Side-chain preferences of a minibinder for an oligopeptide transporter ATP-binding protein

The starting design is a 92-residue minibinder that lays its first and third helices against a largely helical surface of its target, the oligopeptide transport system ATP-binding protein of Candidatus Kryptonia. All structures and binding outcomes described here are computed, and none has been measured.

Target sequence: MEKIRVRNLKKYFKVGGGLIKAVDGVDFSINEGEVYALVGESGSGKSTLGKLILKLIEPDEGEIFFNGINITRFSKEQMRPLRRKMQMIFQDPFTTFNPIYKIGNQIFESVKFHKVVEHSFVEDYVVQLMRFVALHPDILKKYPSQLSGGQLQRCAIVRAISLKPEFLICDEIVSALDVSIQVQIIELLKALKSELNLTVLFITHDIGVARRIADKVFVMRAGKIVESGIIEKIFYNPEHEYTKRLISSVLSIKTQGEN

Starting binder sequence: GRTKDERWELFAEAFKVLEKEMEKVEAEIERIFKKNGGKITDKEIEKVVKKAVKKVAKKYENYEEAEEIYAFLLSNALTKAYFFVSKLKEQQ

The two are predicted to dock like this:
Amino acid sequence: MEKIRVRNLKKYFKVGGGLIKAVDGVDFSINEGEVYALVGESGSGKSTLGKLILKLIEPDEGEIFFNGINITRFSKEQMRPLRRKMQMIFQDPFTTFNPIYKIGNQIFESVKFHKVVEHSFVEDYVVQLMRFVALHPDILKKYPSQLSGGQLQRCAIVRAISLKPEFLICDEIVSALDVSIQVQIIELLKALKSELNLTVLFITHDIGVARRIADKVFVMRAGKIVESGIIEKIFYNPEHEYTKRLISSVLSIKTQGEN
Amino acid sequence: GRTKDERWELFAEAFKVLEKEMEKVEAEIERIFKKNGGKITDKEIEKVVKKAVKKVAKKYENYEEAEEIYAFLLSNALTKAYFFVSKLKEQQ
């Protein structure tokens, strides 16, 4: 069953006297319960595409389907009940949490607003999720500035999964973390995906990281999908020259790691 | 020092060793859960998990990454254990 389908999707931005074609005619689908990676260099349009799929920004052309329903023209009111089902985790958790509120307040209010569980159970429910991400519940009483980047990213994951989403976009959520924390977050996402039957779009510039989590991959360059397929096929037998270069830079670093 | 990819492989291997041990952890958690009339405390879960994590982590105690591996293993084992307990509670 297709969770997401996108047809001829376009998004252009006017910048000064020019036009940036951030997404320039993409077509793809994402199957329920799978992890897809969206990979490409900075400026390829990856984050814009993620925001378009969730209707956080409006497309200039094309169509977006969620669970077979065309949501392209949905108003803000029509999108409101879908927001809990379609969640995004952004690259920098320090910019996505409000620094003047405790972590718990920001998560509890969202869970209550979306009526995910009965109000009497909200705190226990979120405490359980904190345990699922291996964080002590006392972190809910802390402010974002009191947490390490890894702790805060785990809190961002709790916030997203607390709404019991069907579809989750992870936008460069490990890129700022050291390797040990990256591995921790990737293994956590794999566990959450399995236990909660999530459909995931994992956006990254690092195809080596994508290989660790994804079932399938879309390779994006200059607003277009240039290659797609099963992650093992793409990583070991790429066809497009751009894809070959992305993989070569990962392998090159590995072969040059002595210096 | 290890490359980024070599570090990934090290942690991935340690995780696979942990996964094999987690079967024993889940069995012990279930035993305690049933013995206690369908309840288990955080302290009881943590005790079982830490014992298993220390056993796996010993294989890596002479590595530069020993502390990182321990933290990584503990984090993942706790996640798995709490999901398992959640399933036990749902089956009551």

On binder helix 1, Trp8 and Phe11 gather around target Val183, while Asp5 and Glu9 pair with target Arg212. Helix 3 runs from target Ser180 past Arg154 to Phe132 and Glu195, and helix 2 contributes a salt bridge from Asp42 to target Arg131. Each variant carries one edit to the binder and is compared with the parent, the best design so far.

The Phe83Val edit is predicted to weaken binding. In the parent, this helix 3 ring rests against target Phe132, Leu192 and Glu195, whereas the variant cannot be placed reliably on the target. Valine is probably too short to fill the same space.

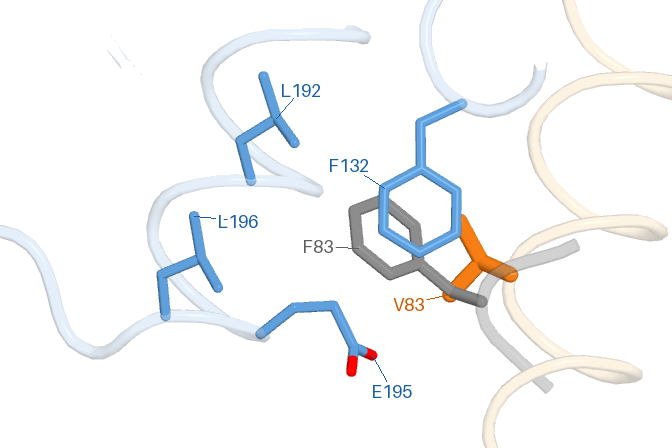
Phe83Val, with the old side chain in gray, the new one in orange, and target Phe132, Leu192, Glu195 and Leu196 in blue. In every panel, a dashed line is a polar contact in that particular model; some don't hold up in repeat predictions, and the text doesn't count them.

With Tyr82Gln, predicted binding is reduced. The tyrosine, also on helix 3, lies against target Arg131 and Phe132, and no dependable binding geometry emerges with glutamine. A broad aromatic face may suit these neighbors better than a flexible amide.

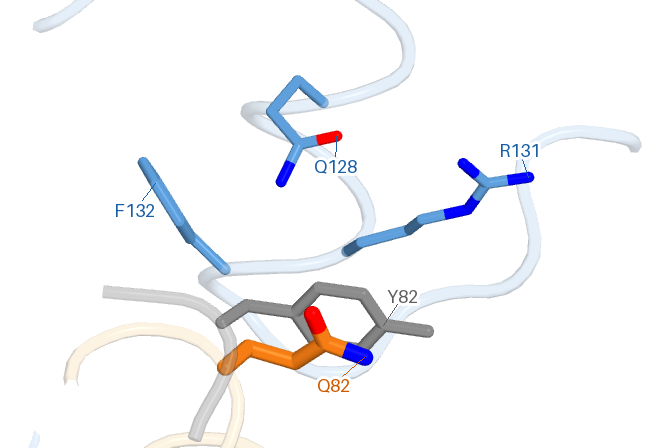
Tyr82Gln beside target Gln128, Arg131 and Phe132.

Ala12Glu is computed to be highly favorable, and this variant becomes the parent. Alanine at this helix 1 position makes no lasting contact, but glutamate reaches target Arg212 and forms a salt bridge, while binder Glu9 loses its own bridge to that residue. Position 12 seems the better place from which to engage the arginine, despite the nearby negative charge of target Glu187.

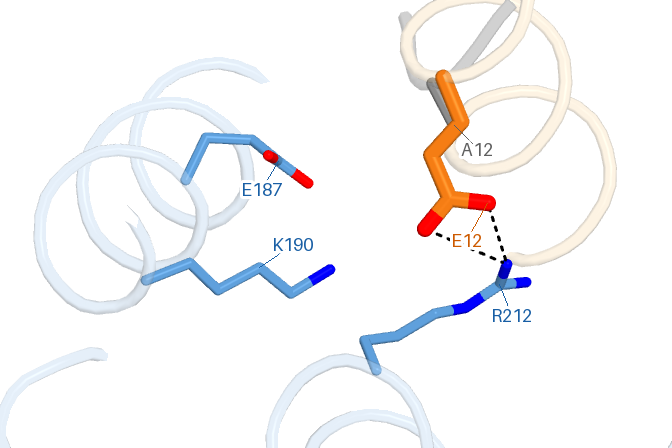
Ala12Glu with target Glu187, Lys190 and Arg212.

Trp8Phe is predicted to be severely damaging. The helix 1 tryptophan contacts target Gln182, Val183, Ile186 and Arg212. Phenylalanine keeps most of these partners but exchanges Gln182 for target Val179, which binder Arg7 now also meets. The smaller ring presumably fills the site less completely than the indole.

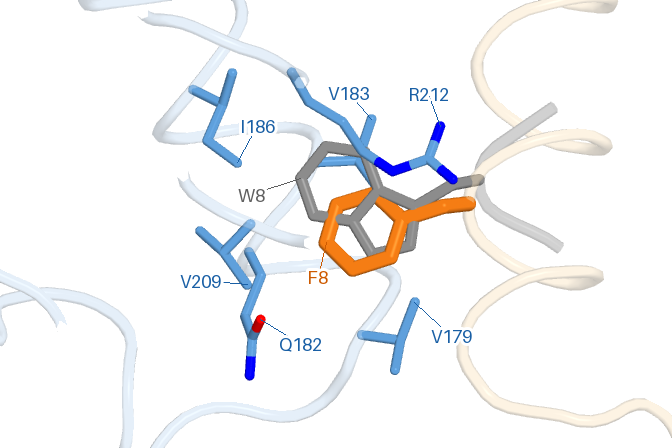
Trp8Phe among target Val179, Gln182, Val183, Ile186, Val209 and Arg212.

Predicted binding is improved by Phe15Leu, which is carried forward. Phenylalanine only grazes target Glu187 from helix 1, whereas leucine settles against it. A side chain without a rigid ring may fit more easily beside this glutamate.

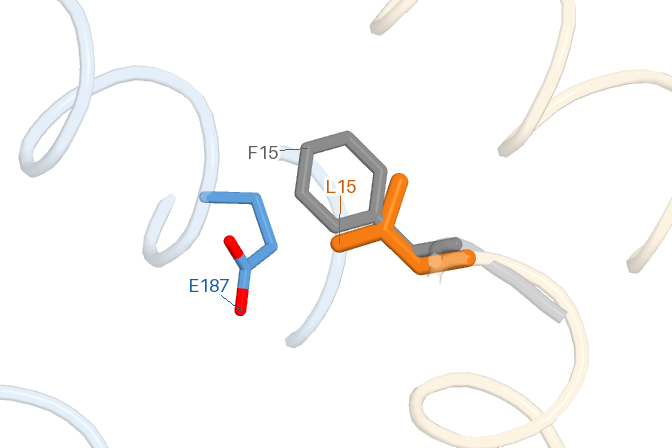
Phe15Leu next to target Glu187.

Asp5Glu leaves predicted binding essentially unchanged, so the parent keeps aspartate. Either acid forms salt bridges from helix 1 to target Arg211 and Arg212, although glutamate gives up the contact and charge pairing with target Lys254. Preserving the arginine interactions appears to be enough.

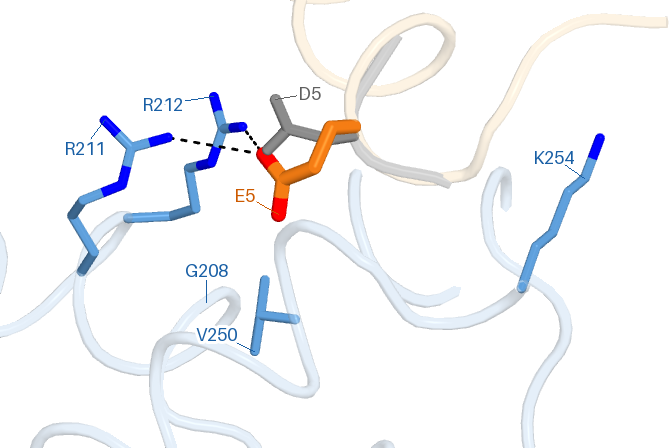
Asp5Glu near target Arg211, Arg212 and Lys254.

The Glu68Gln edit is predicted to be tolerated, with no clear gain, and is not retained. Both side chains meet target Ser180 from helix 3, suggesting that this contact does not need a charge. Elsewhere, binder Trp8 reaches target Val209 and binder Ser86 hydrogen bonds to target Gln128, without evident net benefit.

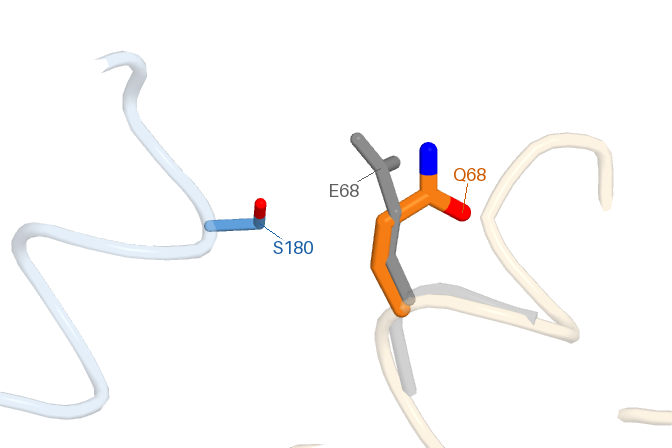
Glu68Gln beside target Ser180.

Tyr82Asp is computed to be strongly unfavorable. The ring that covered target Arg131 and Phe132 is gone, and the position of the binder becomes uncertain. Aspartate could in principle pair with the arginine, but this result and the glutamine variant together suggest that the site depends more on ring packing than on polar partners.

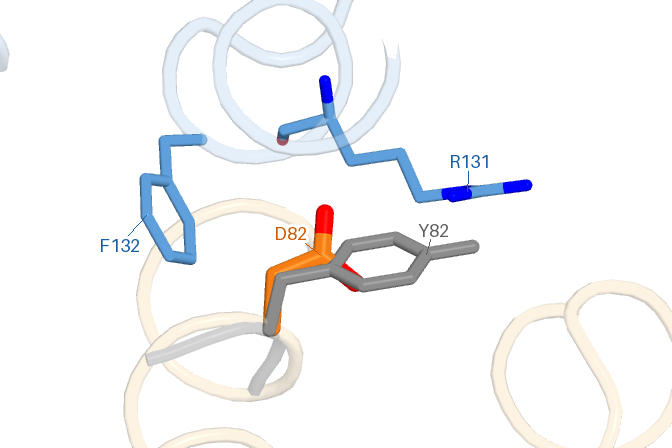
Tyr82Asp, laid onto the pose of the parent, with target Arg131 and Phe132.

With Thr79Met, predicted binding is greatly reduced. The helix 3 threonine both touches target Phe132 and hydrogen bonds to its backbone. Methionine keeps the contact and extends to target Leu188 and Ala191, but has no hydroxyl for the bond. Binder Lys4 also loses a hydrogen bond to target Gln182. The added nonpolar contact apparently cannot repay these losses.

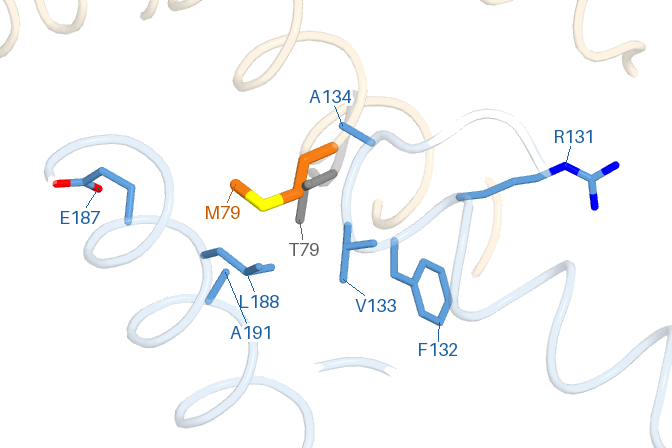
Thr79Met with target Phe132, Ala134, Leu188, Ala191 and their neighbors.

Lys87Arg has little effect on predicted binding, and lysine stays. Both residues form a salt bridge from helix 3 to target Glu195, so either form of positive charge seems adequate.

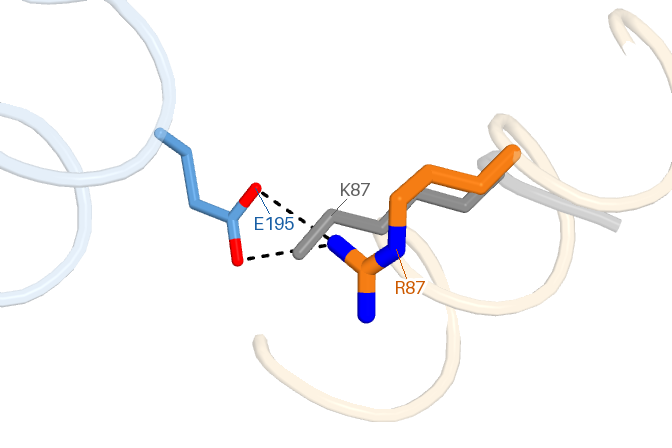
Lys87Arg opposite target Glu195.

Predicted binding is about the same after Leu15Lys, and the parent retains leucine. Lysine lies against target Glu187 as leucine does and adds a salt bridge to it, but also approaches the positive charge of target Lys190. Attraction and repulsion may roughly cancel, leaving the shared packing as the useful contribution.

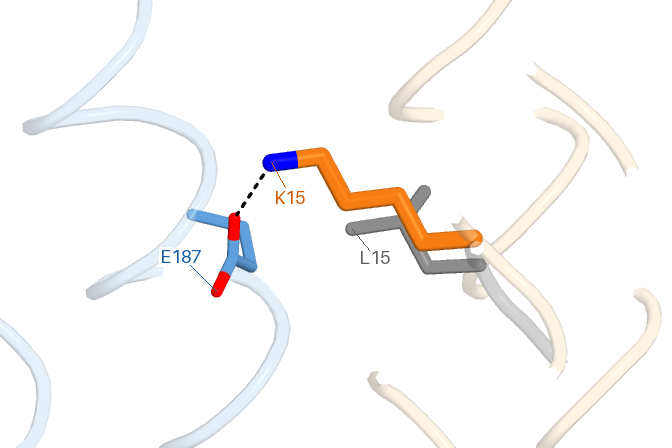
Leu15Lys next to target Glu187.

Phe83Val, now made in the current parent, is predicted to weaken binding sharply. Here the phenylalanine spans target Phe132, Leu192, Glu195 and Leu196, and with valine the complex again has no trustworthy arrangement. The edits accumulated on helix 1 do not seem to relieve the need for a large side chain at this mostly hydrophobic patch.

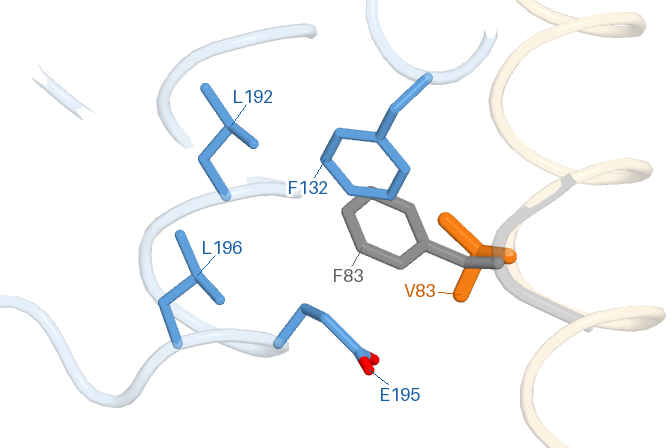
Phe83Val facing target Phe132, Leu192, Glu195 and Leu196.

The Glu12Asn edit is computed to be very unfavorable. Asparagine removes the like-charge approach to target Glu187, but it also loses the salt bridge to target Arg212 and only brushes either residue. As with alanine, a shorter, neutral side chain appears unable to hold the arginine.

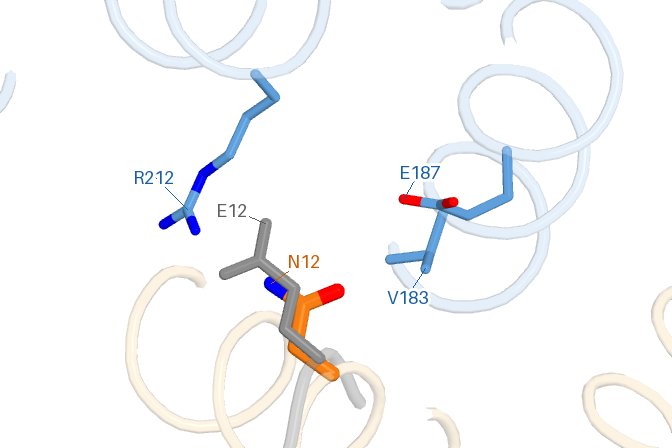
Glu12Asn with target Val183, Glu187 and Arg212.

Thr79Trp is predicted to be highly damaging. Tryptophan touches target Ala134, Glu187, Leu188 and Ala191, but forfeits both the packing and the backbone hydrogen bond at target Phe132. Distant contacts change too: binder Lys4 and Asp5 lose their bonds to target Gln182 and Arg211, respectively, while binder Trp8 and Phe72 gain contact with target Val179 and Ser180. The bulky ring probably shifts how the whole binder sits.

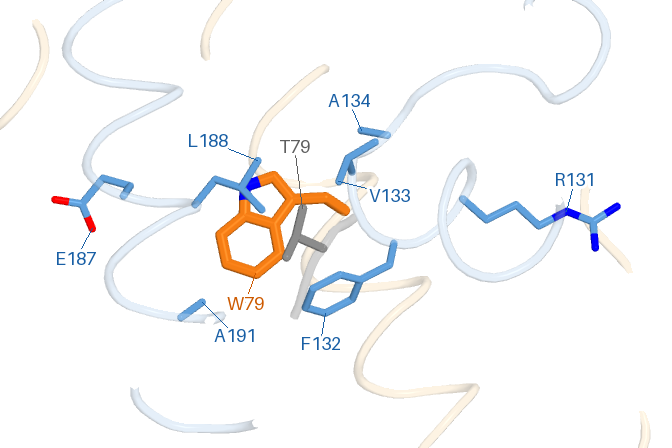
Thr79Trp among target Phe132, Ala134, Glu187, Leu188 and Ala191.

Ser75Thr produces a large reduction in predicted binding. Serine on helix 3 hydrogen bonds to target Arg154, whereas threonine lacks that bond and leans on target Ala134. Although the hydroxyl is conserved, the extra methyl group may turn it away from the arginine.

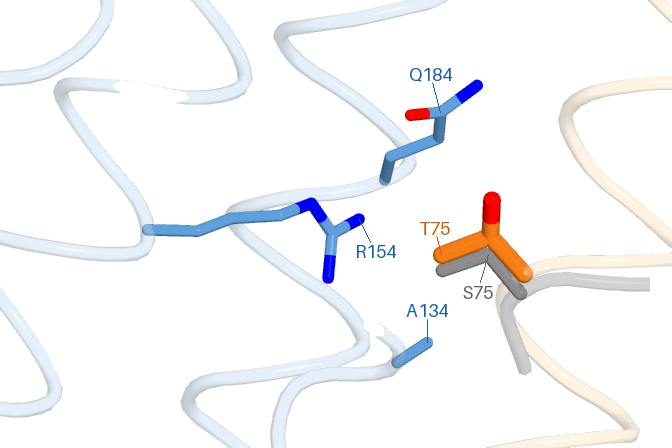
Ser75Thr near target Ala134, Arg154 and Gln184.

Phe72Val is predicted to strengthen binding and is kept. Valine preserves the helix 3 contacts with target Val183 and Gln184 and trades target Glu187 for Ser180. Binder Phe11 also gains contact with target Val179, and binder Ser75 with target Gln184. The smaller side chain may let both helices settle more closely.

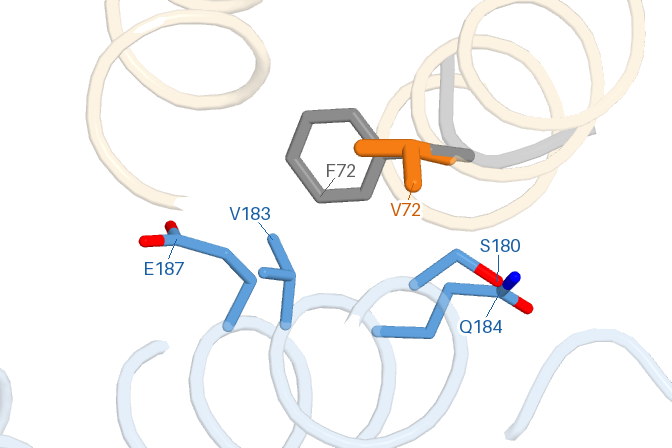
Phe72Val with target Ser180, Val183, Gln184 and Glu187.

The best design overall combines Ala12Glu, Phe15Leu and Phe72Val. Its predicted binding is greatly improved over the starting design, and its interface is modelled with confidence.

Final binder sequence: GRTKDERWELFEEALKVLEKEMEKVEAEIERIFKKNGGKITDKEIEKVVKKAVKKVAKKYENYEEAEEIYAVLLSNALTKAYFFVSKLKEQQ

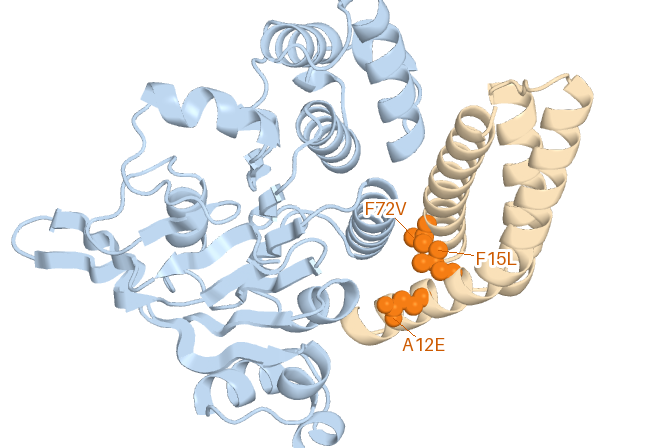
The final complex, with the target in pale blue, the binder in pale orange, and the side chains changed by Ala12Glu, Phe15Leu and Phe72Val as orange spheres.

For this target, the predictions favor large aromatic side chains at binder positions 8, 82 and 83: tryptophan against target Val183 and Ile186, tyrosine over target Arg131 and Phe132, and phenylalanine by target Phe132 and Leu192. They also favor small hydrogen-bonding residues on helix 3, with Ser75 facing target Arg154 and Thr79 facing the backbone of target Phe132. Binder position 12 does best with a glutamate that reaches target Arg212, while positions 15 and 72 prefer alternatives to phenylalanine, namely leucine or lysine at the former and valine at the latter. Conservative edits at binder positions 5, 68 and 87 are predicted to be tolerated. The changes to avoid, on this computed evidence, are shrinking the aromatic anchors, removing the charge at position 12, and adding bulk at 75 or 79 at the expense of their hydrogen bonds.